# Side-chain substitutions in a minibinder against an NADPH-dependent oxidoreductase

A site that mixes hydrophobic side chains, charged groups and exposed backbone poses a chemical problem: a binder must cover the greasy surface without leaving polar groups unpaired. Here the site belongs to an NADPH-dependent oxidoreductase from the PVC group of bacteria, and the binder is a helical protein of 83 residues. Structures and binding changes are computed rather than measured, reflecting how a structure prediction model rates each interface.

Target sequence: MKRSLAILGSARSDGNTAGALARLVHDLPCDVVDLAALELAPFSYVRDYRDDDPFLPLVERIVEAPLTILATPVYWYSYSTSMKTFVDRFTDLLFWHKPLGRRLRGCAFALLSTGSGPEPAALLNETFDSFCGYLGIRNLGTIYAAENGPFHPDSPVERIRAYIRQNAGAS

Starting binder: MSLLERFLERYRRENGITDPGSPAYSLYKQLDFNAPPTDDPEESLAILRERLDFFRRKSSAPNAGEIADAAEAAFLRYIEAEQ

A model of the two together, with the target as the first chain:
């Protein structure tokens, strides 16, 4: 059984994003990686990372997953700090780890974002779409949940859940 | 190196595309990352055009169209010369 992957940008900052993610992937074959539990270094032009920096191992899991979900609260129209740190590290894949990075081409990603208002984070959604497009990643859609609220009615929740389920046994 | 990768290395050097903050550099890196592993000119050109369309849609540079057109024209000349 192939398990999808969810990257949680801040499980301990507000609990709302973690809760929305849990609801999204309830009873689905999807593992959650909490960035707060990782010592992920910010992007560095001189590559002064620790030998046990978790970025590259995490990318190796991502390229094997049927779907990768990025889950983040919306802070100032954008990703959380931890999620932005993770996204910035994809720069390494353009220069120094190109064979691994190129395995992202055709991989499927989705975004789950959470915020205080009822409306989706249009600017963040566009940023995510550009990130996916630049790397050749398939953007399967963006899902939004207001704090303590249901998923936005335009969010492709059932399509994403079906995708995770259907690709769990696929080769 | 694939056909598109060889072209891009030469194109970057010959056009002095060295400023990582420039739109031309951003296009270069995107094309290089997405270059197909093929020496077939038709296949390479199709991918190039797709990536140039992405660049035109997403770039905020006022001359994005000119940058994309120049890269396409240069690639067409390159594959003609490689015959």
């Amino acid at each position: 059984m192939k398990r999808s992957l969810a990257i949680l940008g801040s499980a301990r900052s507000d609990g709302n994003t973690a809760g929305a993610l849990a609801r999204l992937v309830h009873d689905l074959p999807c593992d959650v990686v909490d960035l707060a539990a990782l010592e992920l270094a910010p992007f560095s032009y001189v590559r002064d990372y620790r030998d046990d920096d978790p970025f590259l191992p995490l990318v190796e899991r991502i390229v094997e997953a049927p779907l990768t979900i990025l889950a983040t609260p919306v802070y100032w129209y954008s990703y959380s700090t931890s999620m932005k740190t993770f996204v910035d590290r994809f720069t390494d894949l353009l220069f120094w780890h190109k064979p691994l990075g190129r395995r992202l081409r055709g991989c499927a990603f989705a975004l789950l974002s959470t915020g205080s208002g009822p409306e989706p984070a249009a600017l963040l959604n566009e940023t995510f779409d550009s990130f996916c497009g630049y790397l050749g990643i398939r953007n399967l859609g963006t899902i939004y949940a207001a704090e303590n609220g249901p998923f936005h009615p335009d969010s492709p929740v059932e399509r994403i859940r079906a995708y995770i389920r259907q690709n769990a046994g696929a080769s | 190196m694939s056909l598109l990768e060889r072209f891009l290395e030469r194109y970057r050097r010959e056009n002095g595309i060295t400023d990582p903050g420039s739109p031309a550099y951003s296009l270069y890196k995107q094309l290089d990352f997405n270059a197909p592993p093929t020496d077939d000119p038709e296949e390479s050109l199709a991918i190039l055009r797709e990536r140039l369309d992405f660049f035109r849609r997403k770039s905020s540079a006022p001359n994005a169209g000119e940058i994309a057109d120049a890269a396409e024209a240069a690639f067409l000349r390159y594959i003609e010369a490689e015959q």

Each mutant is compared with its parent, the best design so far. Residues numbered above 83 belong to the target, and all others named here belong to the binder.

## 1. D32->P

D32, in helix 2, forms a salt bridge with target K98 and a backbone hydrogen bond with R102. With proline here, the mutant is a far poorer predicted binder. The model cannot place it reliably, plausibly because proline removes the charge and distorts the helix.

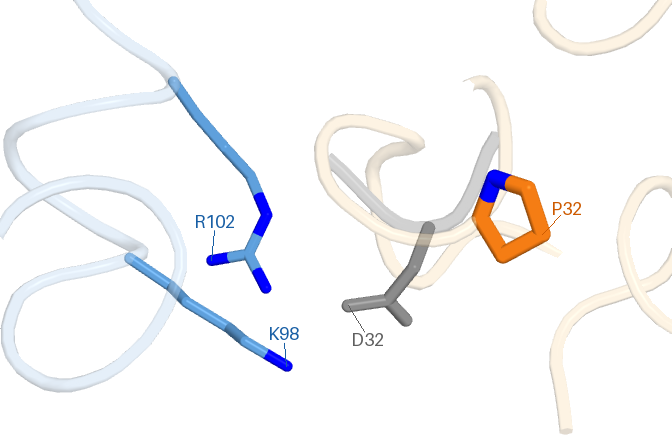
D32->P beside target K98 and R102, with the old side chain gray, the new one orange and target residues blue. These views use one predicted model apiece and draw its polar contacts as dashes; the text counts only contacts that most of the models share.

## 2. S26->V and F54->N

S26 in helix 2 grazes target Y134, while F54 in helix 3 lies against S130, G133 and Y134. The mutant greatly underperforms in silico and has no dependable docked arrangement. Losing the aromatic cover is a likely cause, although valine may contribute.

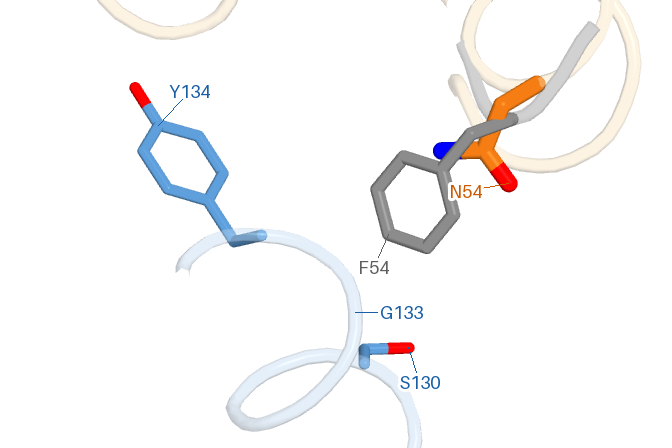
F54->N beside target S130, G133 and Y134.

## 3. Q30->Y and A35->E

Q30 in helix 2 rests on target Y134 and makes a backbone hydrogen bond to it; the backbone of loop residue A35 bonds to R105. This mutant is expected to be a much weaker binder. Its placement is uncertain, so contacts cannot show which substitution is responsible.

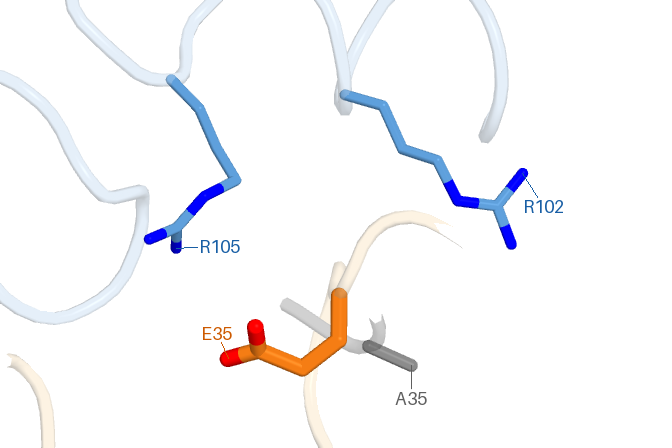
A35->E beside target R102 and R105.

## 4. S26->A and Q30->L

Both original residues meet target Y134, S26 only marginally. The mutant outperforms the parent in silico, and both substitutions carry forward. A26 makes no lasting target contact, while L30 keeps the packing and backbone bond. Leucine may suit the tyrosine ring better, and both new residues favor helices, but their effects are not separated.

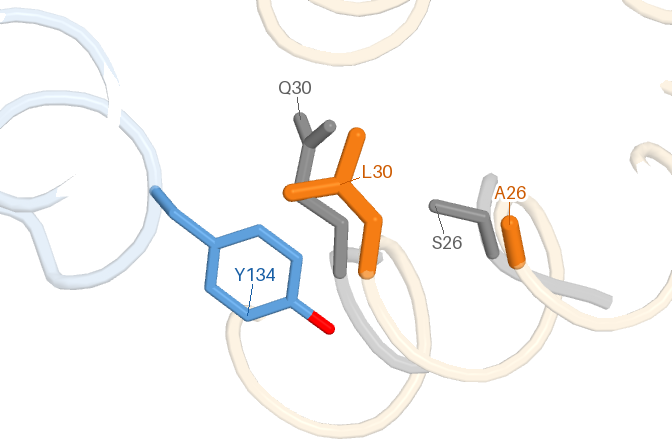
Q30->L and S26->A beside target Y134.

## 5. N34->H and A35->V

N34, ending helix 2, bonds to the backbone of target Y134, and A35 bonds to R105. Predicted binding is essentially unchanged, and the parent stays. H34 keeps the Y134 bond, bonds through its backbone to R105, and leans on R105 and L135. V35 only brushes R102 and R105. Losses, including the salt bridge from binder E5 to R102, may offset the gains.

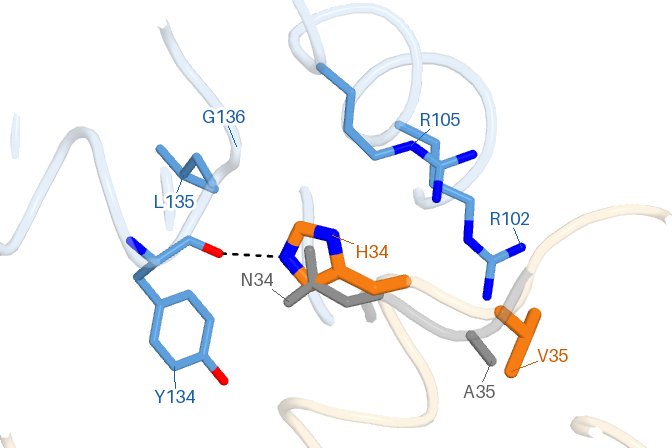
N34->H and A35->V among target R102, R105, Y134, L135 and G136.

## 6. R51->Q

R51, in helix 3, donates a hydrogen bond to the backbone of target G133. The mutant is a far better predicted binder and becomes the parent. Glutamine preserves that bond, while binder N34 gains packing and a hydrogen bond with R105. Removing a positive charge near R105 probably relieves repulsion.

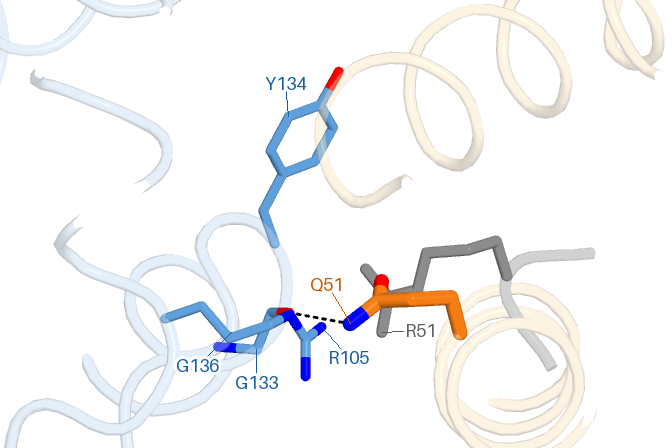
R51->Q beside target R105, G133, Y134 and G136.

## 7. F33->D

F33, in helix 2, nestles among target L94, K98, G101, R102 and L135. The mutant underperforms by a wide margin in silico. Aspartate touches L94 and bonds to Y134, but holding a carboxylate against this largely nonpolar patch probably carries a desolvation cost.

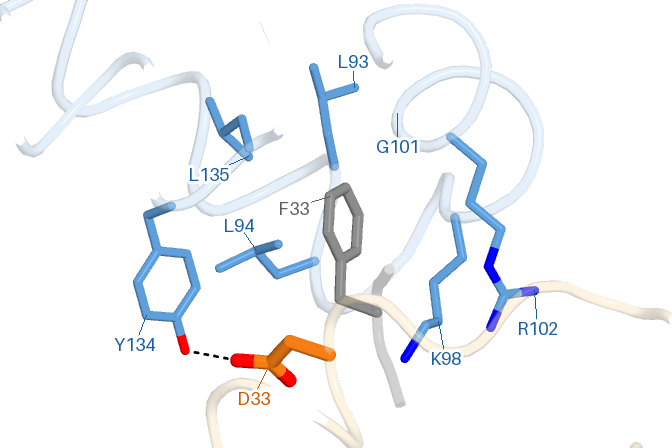
F33->D among target residues including L94, K98, R102, Y134 and L135.

## 8. R10->E

R10, in helix 1, has no persistent target contact. The mutant performs comparably in silico and is not retained. Although binder D32 gains a salt bridge with R102, E10 stays off the interface, which probably explains why the charge reversal is tolerated.

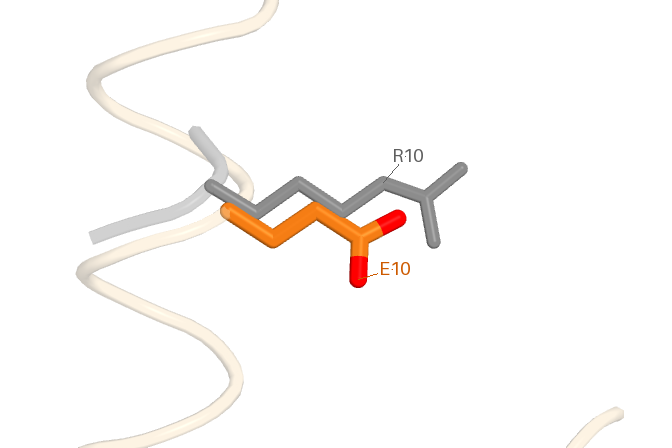
R10->E, with no target residue near enough to draw.

## 9. E5->D

E5, in helix 1, pairs with target R102. Shortening it gives a poorer predicted binder. The salt bridge survives, but binder K58 loses its bridge to E126. The shorter reach may shift the binder, though the local contacts offer no clear explanation.

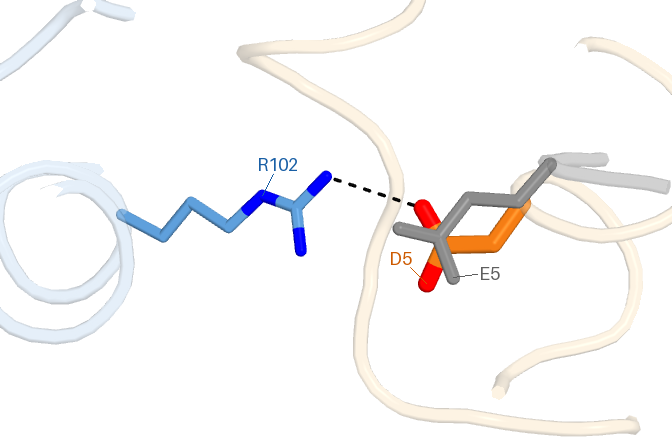
E5->D beside target R102.

## 10. K29->M and I47->V

In this parent, K29 of helix 2 only skims target F95 and Y134, and I47 of helix 3 rests against R105. The mutant is expected to be a much weaker binder. M29 settles onto F95, while V47 nearly loses R105. Reduced support for that arginine may matter, but either substitution could be responsible.

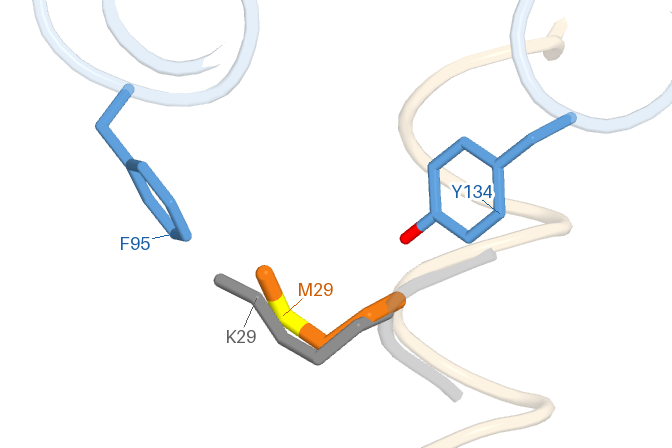
K29->M beside target F95 and Y134.

## 11. E5->D and K29->M

E5 bridges to target R102, and K29 lightly touches F95 and Y134. The mutant greatly underperforms in silico. D5 keeps its bridge and M29 meets F95, but the Q51 bond to G133 and the R57 bridge to D129 disappear. The drop exceeds that for E5->D alone, suggesting that methionine is costly in this background.

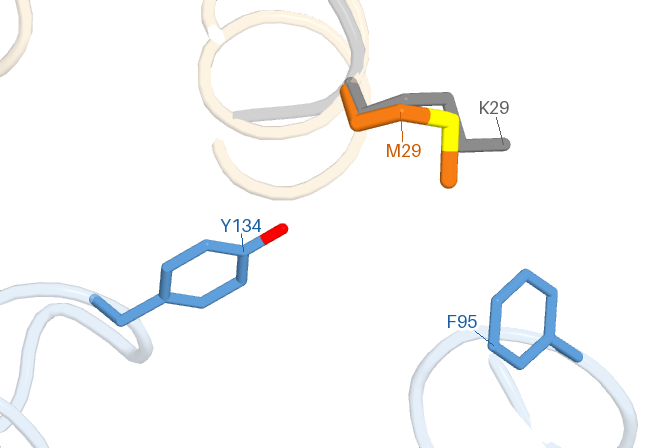
K29->M with target F95 and Y134.

## 12. Q51->K

Q51 bonds to the backbone of target G133. Lysine here yields a poorer predicted binder. That bond persists, but R105 loses its packing with binder N34 and I47. As with arginine, a positive charge seems to disturb the nearby target R105.

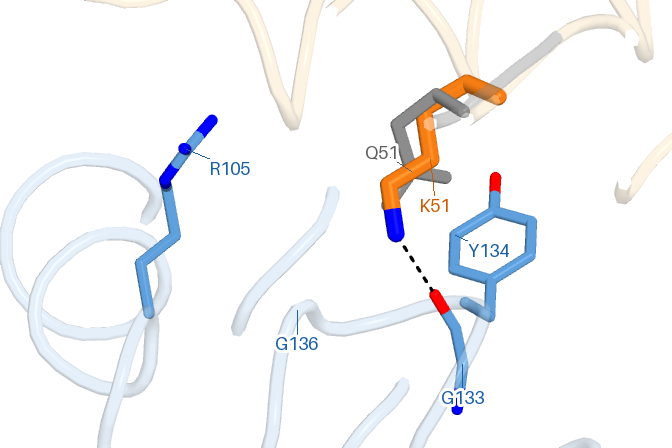
Q51->K beside target R105, G133, Y134 and G136.

## 13. K29->M and F33->A

K29 sits at the edge of target F95, while F33 covers the patch around L94 and L135. The mutant is expected to be a stronger binder, and both substitutions are kept. M29 lies against F95 and A33 makes only glancing contacts; binder D32 gains a bridge to R102, and N34 a bond to the G136 backbone. Since the M29 mutants retaining F33 fare poorly, removing the ring may let the helix reseat around methionine. F33->A is not tested alone.

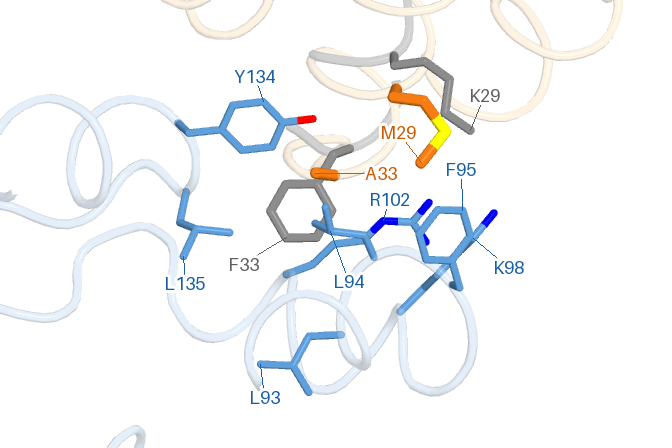
F33->A and K29->M among target residues including L94, F95, R102 and Y134.

## 14. E5->M and A35->S

E5 both lies along target R102 and pairs with its charge, while A35 scarcely reaches it. The mutant underperforms in silico. M5 retains the packing without the salt bridge, and S35 remains peripheral. The lost charge pair is a likely cause, although serine may contribute.

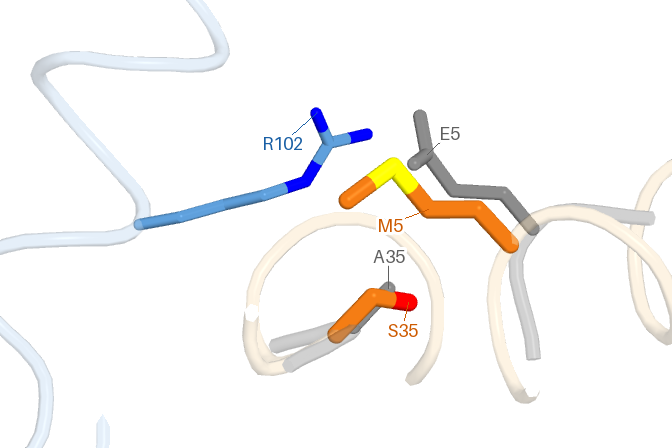
E5->M and A35->S beside target R102.

## 15. D32->E and K58->H

D32 bridges target K98 and R102, and K58 in helix 3 touches and hydrogen-bonds to S130. The mutant is a far poorer predicted binder, with no trustworthy bound geometry. Glutamate may be too long, or histidine too short, to preserve these contacts.

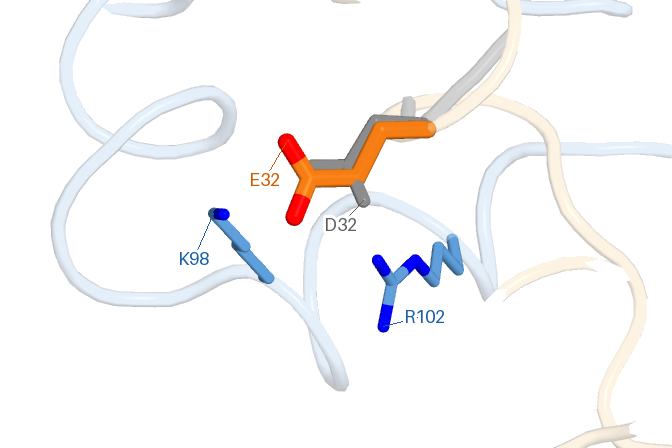
D32->E beside target K98 and R102, with the mutant overlaid on the parent's pose.

## What the predictions favor

The best design is mutant 13, which carries S26->A, K29->M, Q30->L, F33->A and R51->Q. It is a far better predicted binder than the start, with a confidently modelled interface.

Final binder: MSLLERFLERYRRENGITDPGSPAYALYMLLDANAPPTDDPEESLAILREQLDFFRRKSSAPNAGEIADAAEAAFLRYIEAEQ

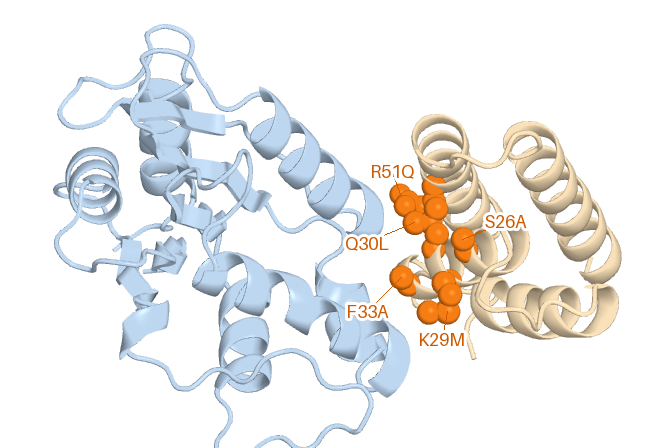
The final complex, with the target pale blue, the binder pale orange and side chains that differ from the start as orange spheres.

The predictions favor acidic partners for the target's basic residues: E5 for R102, D32 for K98 and R102, and E50, which is never varied, for R105. Neutral amides at 34 and 51 bond to both R105 and the target backbone around G133 to G136, with Q51 giving the clearest single gain. Hydrophobic L30 and F54 cover Y134, I47 supports R105, and K58 bonds to S130. M29 on F95 is favored only alongside the small A33.

The predictions argue against positive charge at 51, proline at 32, aspartate at 33 and a shorter acid at 5. Paired substitutions also suggest, less certainly, keeping the ring at 54 and the side-chain lengths at 32, 47 and 58.